Mutations in a minibinder against a cupin type-2 domain-containing protein

The binder covers a patch of strands and adjoining loops on its target, a cupin type-2 domain-containing protein. Exposed hydrophobic side chains and backbone groups lie there among acidic and basic residues. All structures and binding outcomes described here are computational predictions, and none comes from an assay.

Target sequence: MIIDFDKIAEEHIEGFKGGEGKLDVRAFVDDKARIMYSTLRPGACSGKHQHVGSFEAMYVISGELTVYYDDKTEIARVGQLHYCPEGHFHWFENRTDHDVIYLAIVPTLR

Starting binder, 80 residues: DYYQDYLYRQMEELRRRVERALREHGDSLSPETRALYEAYLAIFDAARSGGPRGIFRRMLDDDAYNVYADAHRSVDELEQ

The binder meets this surface mainly through helices 1, 3 and 4. Each step mutates the incumbent, meaning the best binder so far, and mutations carry forward only when the variant replaces it.

Step 1 changes tyrosine 3 to histidine, leucine 7 to isoleucine and leucine 60 to phenylalanine, and the variant keeps about the same predicted affinity. In helix 3, Phe60 reaches target Ile13, Val25, Ala27 and Met36. In helix 1, Ile7 still touches target Val29, while His3 gives up target Ile8 and moves its hydrogen bond from the backbone of target Asp4 to that of Val29. Gains and losses may cancel, and the starting design remains the incumbent.

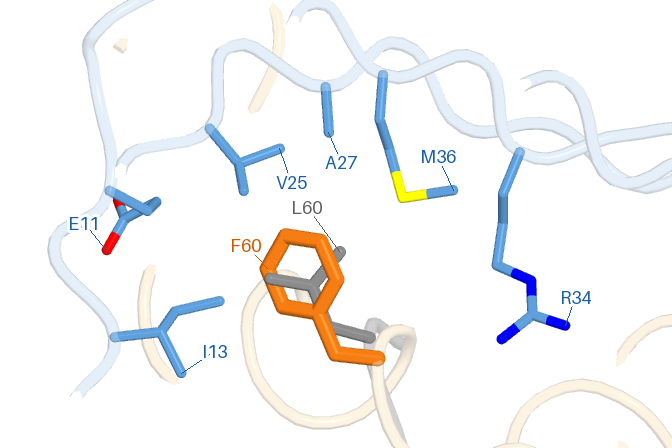
Leucine 60 to phenylalanine (old side chain gray, new orange), with target Ile13, Val25, Ala27 and Met36 in blue. Each close-up shows one of several predicted models, with close polar atoms joined by dashes; the text follows the consensus of the predictions, so the two can differ.

In step 2, methionine 59 to tryptophan and arginine 73 to tryptophan have a detrimental effect on predicted affinity. The bulky rings find only the old partners, target Val29 and Arg110 respectively. Binder Phe56 loses its contact with Val29, and binder Asn66 its hydrogen bond to Arg110, which suggests crowding.

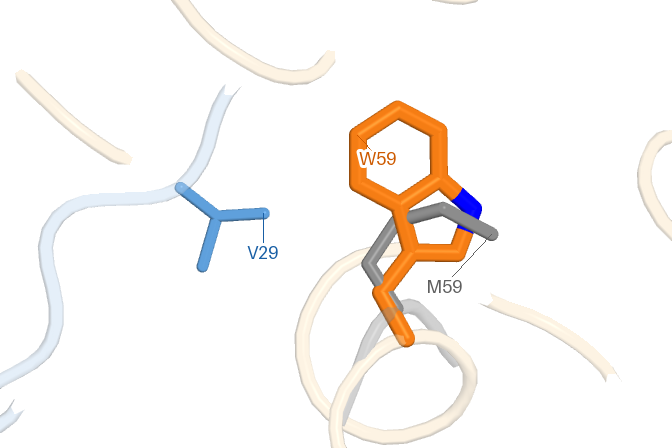
Methionine 59 to tryptophan, beside target Val29.

Step 3, tyrosine 65 to phenylalanine with tyrosine 68 to phenylalanine, is modelled to make the design bind worse. Both helix 4 rings still lie against the target, but Phe65 has no hydroxyl to bond with the backbone of target Asp30, Lys32 and Ala33. That is a likely cause, although the mutations are not tested apart.

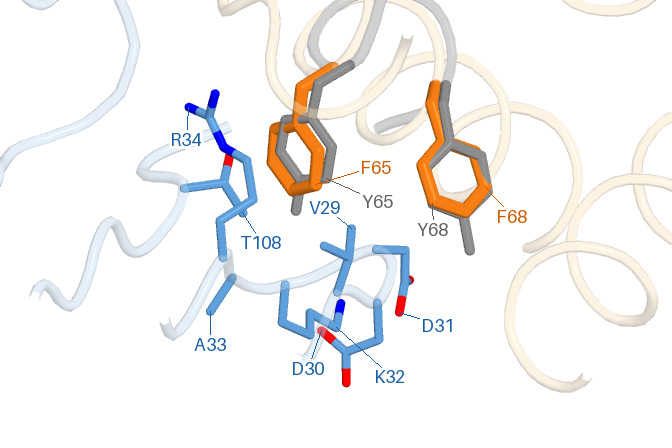
Tyrosines 65 and 68 to phenylalanine, along target Val29 through Arg34.

Predicted binding after step 4, histidine 72 to arginine, is about the same. Arg72 in helix 4 adds a salt bridge to target Asp31. Exposed ion pairs often barely repay the cost of shedding water and ordering a long side chain, which may apply here. The incumbent stays.

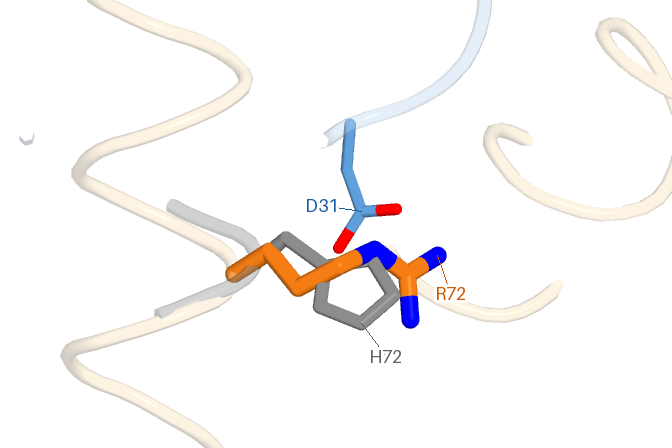
Histidine 72 to arginine, beside target Asp31.

Step 5 combines phenylalanine 56 to isoleucine, tyrosine 65 to aspartate and histidine 72 to tyrosine, and the computed consequence for complex formation is a large loss. Asp65 pairs with target Arg34 but forfeits the tyrosine's backbone hydrogen bonds and much of its packing. Ile56 loses target Ala27 and Val29, while Tyr72 stays against target Asp31. A new salt bridge apparently cannot replace so much close contact.

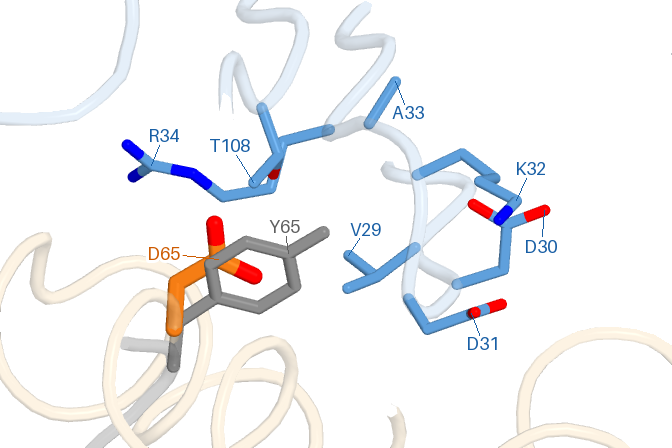
Tyrosine 65 to aspartate, with target Val29 through Arg34.

Given glutamine 4 to tyrosine and leucine 7 to tyrosine in step 6, the binder is expected to bind worse. Helix 1 actually gains contacts: Tyr4 touches target Ala9, and Tyr7 reaches target Phe28 and the backbone of Ala27. Binder Asn66 loses its hydrogen bond to target Arg110, but that loss is tolerated in step 1, so the contacts leave this result unexplained.

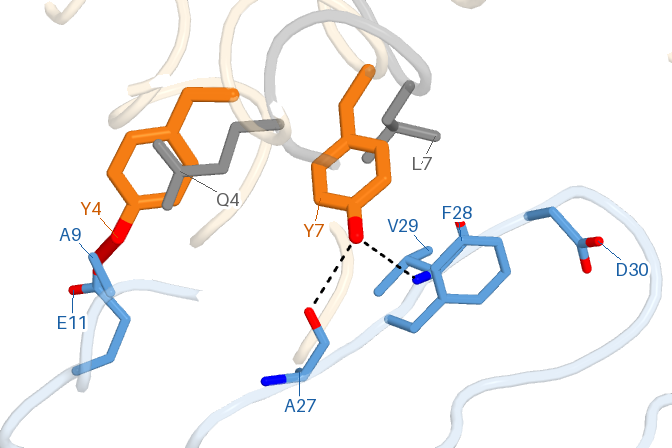
Glutamine 4 and leucine 7 to tyrosine, with target Ala9, Glu11 and Ala27 through Asp30.

The step 7 variant, with leucine 7 to phenylalanine, arginine 57 to leucine and asparagine 66 to histidine, loses a great deal of predicted affinity. Leu57 cannot keep the salt bridge to target Glu11, and His66 only grazes target Arg110, where asparagine made a hydrogen bond. These polar losses probably outweigh the added contact of Phe7 with target Asp30.

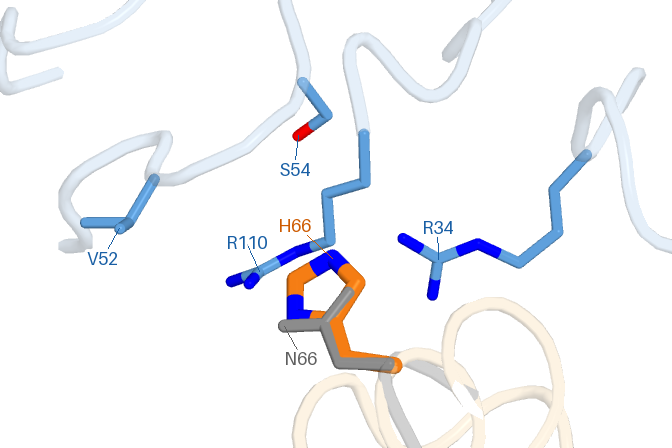
Asparagine 66 to histidine, with target Arg34, Val52, Ser54 and Arg110.

Step 8 makes aspartate 1 to leucine, arginine 53 to lysine and histidine 72 to arginine, and the expected effect on affinity is detrimental. Leu1 touches target Ala9 without the former backbone hydrogen bond. Lys53, though still positive, loses the salt bridge to target Glu11. Since Arg72 alone makes little difference, the other mutations are the likelier causes.

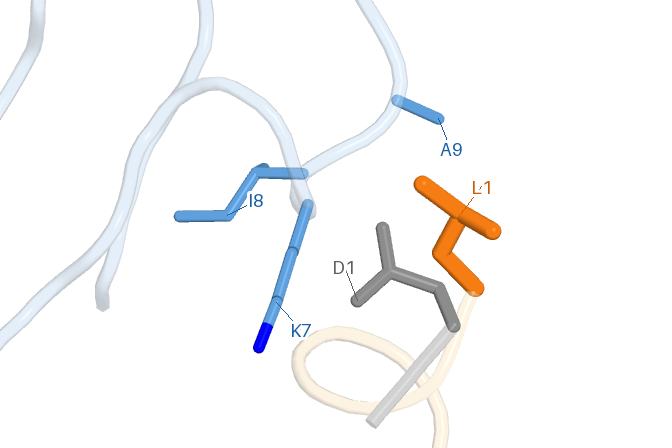
Aspartate 1 to leucine, with target Lys7, Ile8 and Ala9.

In step 9, serine 28 to arginine, isoleucine 55 to valine and asparagine 66 to aspartate are predicted to make the design bind better. Asp66 turns a hydrogen bond with target Arg110 into a salt bridge, adding complementary charge with almost no change in shape. This is the most visible explanation, though Arg28 and Val55, which have no lasting target contact, could contribute indirectly. The variant becomes the incumbent.

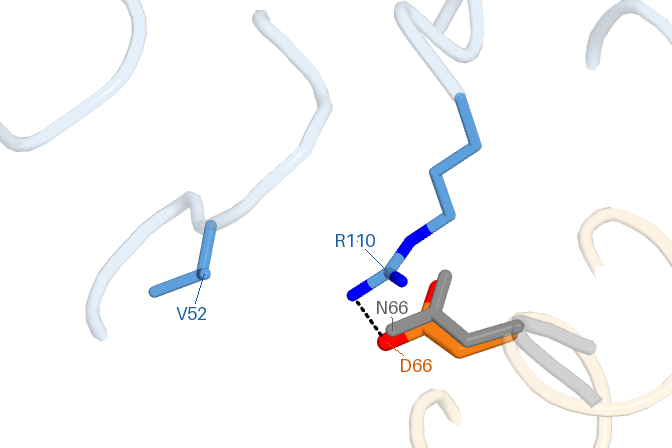
Asparagine 66 to aspartate, with target Val52 and Arg110.

Modelled binding after step 10, alanine 46 to glutamate with tyrosine 65 to tryptophan, is stronger. Trp65 keeps a hydrogen bond to the backbone of target Asp30, lies along Lys32, Ala33 and Arg34, and extends to target Val106 and Thr108. An indole offers both a donor and a broad face, which plausibly suits this site. Glu46 in helix 2 makes no steady contact, and its share is unknown. Both mutations carry forward.

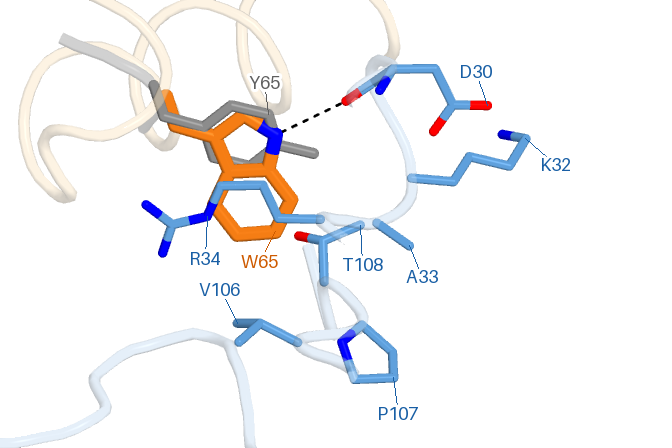
Tyrosine 65 to tryptophan, with target Asp30, Arg34, Val106 and Thr108.

Step 11 brings aspartate 66 to proline and alanine 69 to methionine, with a large predicted loss in complex formation. Previously Asp66 paired with target Arg110 and Ala69 brushed target Asp31 and Thr108. The variant cannot be placed reliably on the target, so its contacts are unknown. Proline removes the charge and may also distort helix 4.

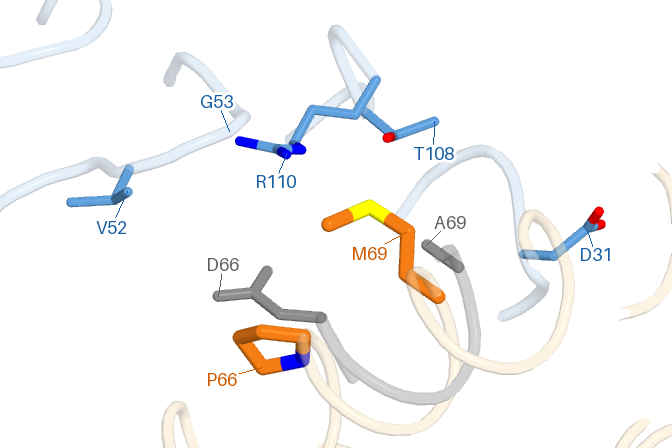
Aspartate 66 to proline and alanine 69 to methionine, with target Asp31, Thr108 and Arg110.

If the binder receives aspartate 62 to glutamine, histidine 72 to tryptophan and arginine 73 to glutamate, as in step 12, it is predicted to bind worse. Gln62 trades salt bridges to target Lys17 and Arg34 for hydrogen bonds, and also reaches target Gln50 and His51. Trp72 and Glu73 lose hydrogen bonds to target Asp31 and the Arg110 backbone respectively, and binder Trp65 slips off target Val106. Any of these losses could matter.

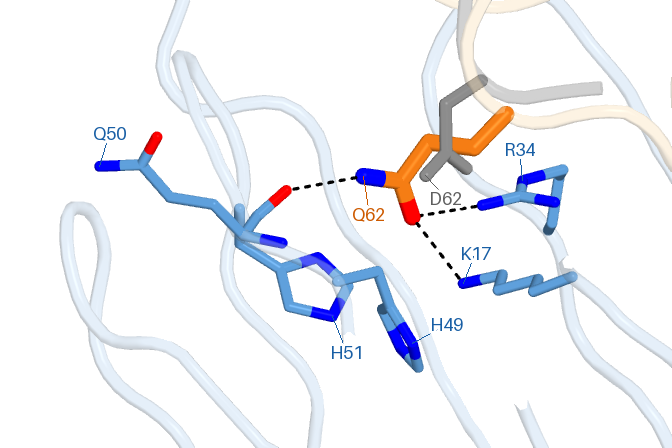
Aspartate 62 to glutamine, with target Lys17, Arg34, Gln50 and His51.

In step 13, the phenylalanine 56 to leucine variant gains predicted affinity and becomes the incumbent. Leu56 in helix 3 still touches target Glu11 and Val29, though in this model it misses Ala27. The gain belongs to this mutation alone, yet no new contact explains it. Leucine may simply fit against the strands with less strain than a rigid ring.

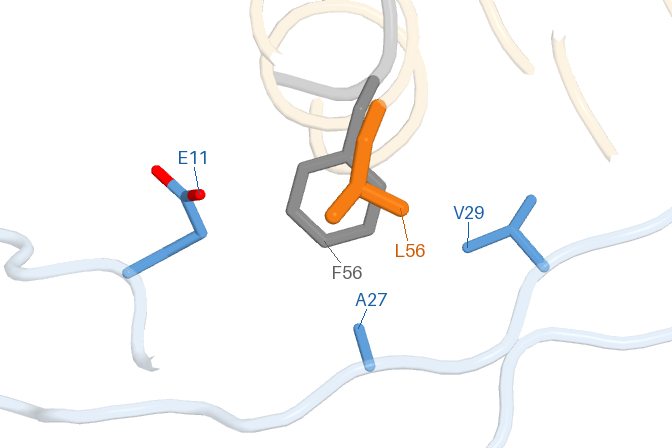
Phenylalanine 56 to leucine, with target Glu11, Ala27 and Val29.

Step 14 introduces glutamine 4 to lysine, valine 67 to isoleucine and serine 74 to arginine, and the computed effect on affinity is beneficial. Where Gln4 in the incumbent hardly reaches the target, Lys4 forms a salt bridge with target Glu11 and a hydrogen bond to the backbone of Ala9. Ile67 and Arg74 have no persistent partners but may adjust helix 4, where Trp65 gains target Ser54 and Ala69 settles against target Thr108. All three mutations are kept.

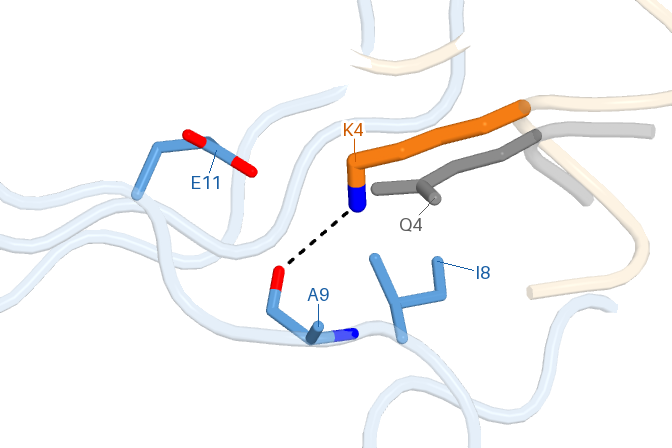
Glutamine 4 to lysine, with target Ile8, Ala9 and Glu11.

In step 15, tryptophan 65 to glutamine, aspartate 66 to glutamine and alanine 69 to histidine are predicted to make the design bind far worse. Gln65 still forms hydrogen bonds, but of the indole's packing partners it retains only target Arg34. Gln66 loses the salt bridge to target Arg110, and binder Asp70 and Arg73 also stop resting on that residue. New contacts from His69 to target Asp31 and Arg110 evidently do not compensate.

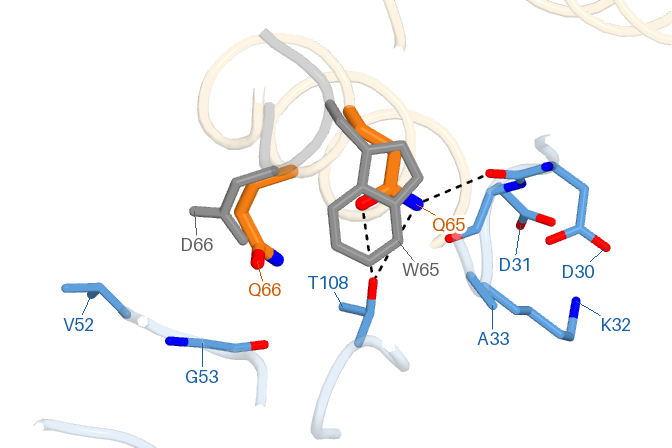
Tryptophan 65 and aspartate 66 to glutamine, with target Asp30, Asp31, Val52 and Thr108.

Expected binding after step 16, lysine 4 to leucine, is about the same, and the incumbent stays. Leu4 lets go of target Ala9 and Glu11, while binder Asp70 regains a salt bridge to target Arg110. The lysine's contacts therefore look dispensable, which cautions against crediting them with the gain in step 14.

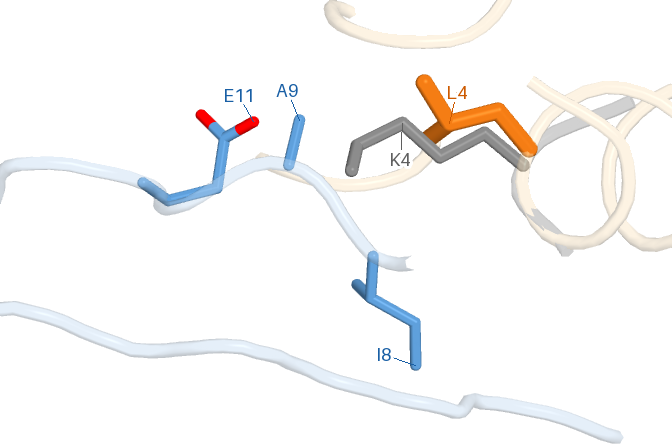
Lysine 4 to leucine, with target Ile8, Ala9 and Glu11.

Step 17, aspartate 62 to leucine, makes little difference to predicted complex formation and is not retained. Leu62 in helix 4 gives up salt bridges to target Lys17 and Arg34 and instead leans on target Arg34 and His51. This packing, with a new hydrogen bond from binder Arg57 to the backbone of target His12, may offset the lost charge.

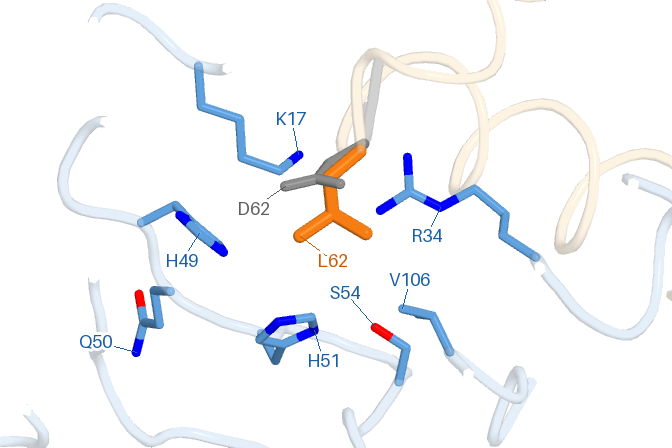
Aspartate 62 to leucine, with target Lys17, Arg34 and His51.

Given leucine 7 to tyrosine, methionine 59 to leucine and tryptophan 65 to tyrosine in step 18, the binder is expected to bind far worse. Tyr65 bonds to the target backbone but no longer covers target Lys32, Ser54, Val106 or Thr108. Leu59 keeps target Val29, and Tyr7 adds target Ala27 and Phe28 while binder Lys4 detaches. The smaller ring at 65 is a plausible cause, but Tyr7 also appears in the weaker variant of step 6.

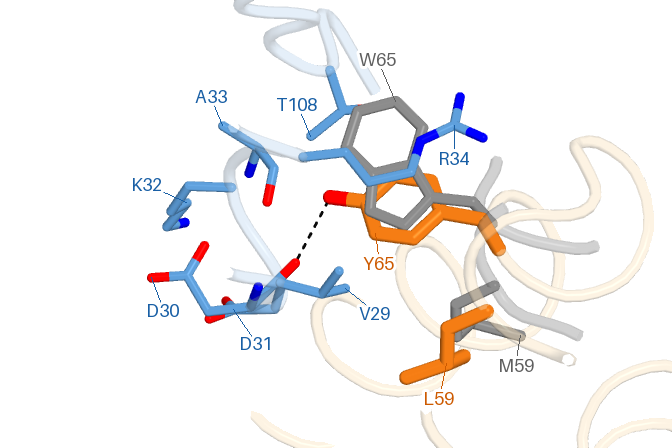
Tryptophan 65 to tyrosine and methionine 59 to leucine, with target Val29 through Arg34 and Thr108.

The step 19 variant, with leucine 56 to isoleucine, methionine 59 to tyrosine and aspartate 66 to glutamate, drops sharply in predicted affinity. Ile56 misses target Ala27, which leucine touches in the incumbent, and Tyr59 only skims target Val29. Glu66 keeps its charge yet loses the salt bridge to target Arg110, suggesting that side-chain length matters too. The incumbent stays.

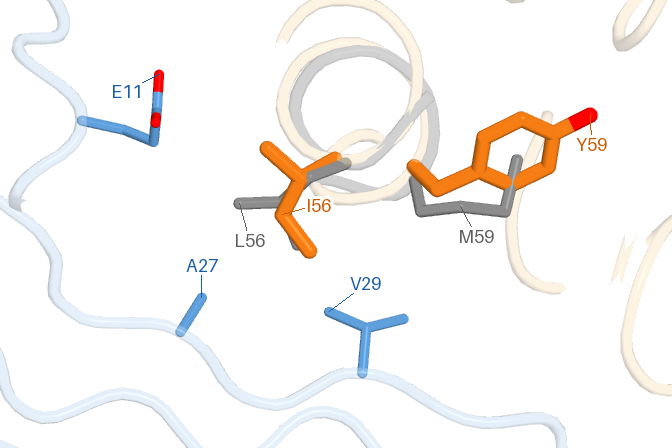
Leucine 56 to isoleucine and methionine 59 to tyrosine, with target Glu11, Ala27 and Val29.

The best design overall is the incumbent from step 14, which differs from the start by Lys4, Arg28, Glu46, Val55, Leu56, Trp65, Asp66, Ile67 and Arg74. It is predicted to bind far better than the starting binder, with a confidently modelled interface.

Final sequence: DYYKDYLYRQMEELRRRVERALREHGDRLSPETRALYEAYLAIFDEARSGGPRGVLRRMLDDDAWDIYADAHRRVDELEQ

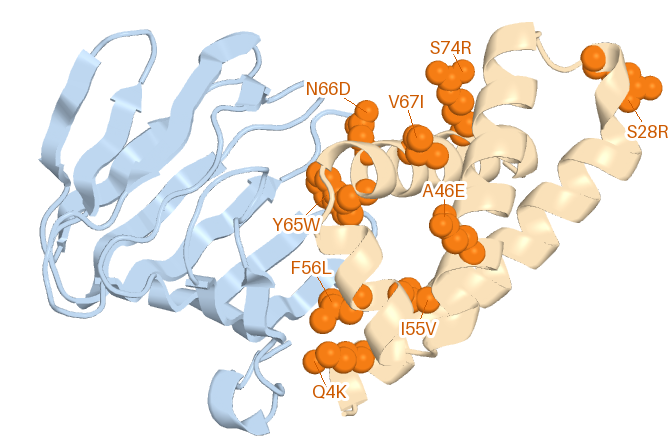
The final complex, with the target pale blue, the binder pale orange and side chains that differ from the start as orange spheres.

On helix 4, the predictions favor a large aromatic side chain with a hydrogen bond donor at binder position 65, where tryptophan spans from the backbone of target Asp30 to Val106 and Thr108. Beside it they favor a short acid, Asp66, facing target Arg110. Both preferences are inferred from combined mutations. Binder Tyr68 and His72 add contact around target Asp31.

Over target Val29, the predictions favor medium-sized hydrophobic side chains at binder positions 7, 56 and 59, with Leu56 the only gain shown in isolation. The best design also keeps Arg53 and Arg57 against target Glu11, and hydrogen bonds from Asp1 and Tyr3 to the target backbone. Binder positions 4 and 62 tolerate leucine and 72 tolerates arginine, so a visible salt bridge need not improve predicted binding.

The predictions disfavor variants with aromatic bulk at binder positions 7 or 59, isoleucine at 56, a nonaromatic residue at 65, proline or a longer side chain at 66, or a large residue at 69, although each of these was tried only alongside other mutations.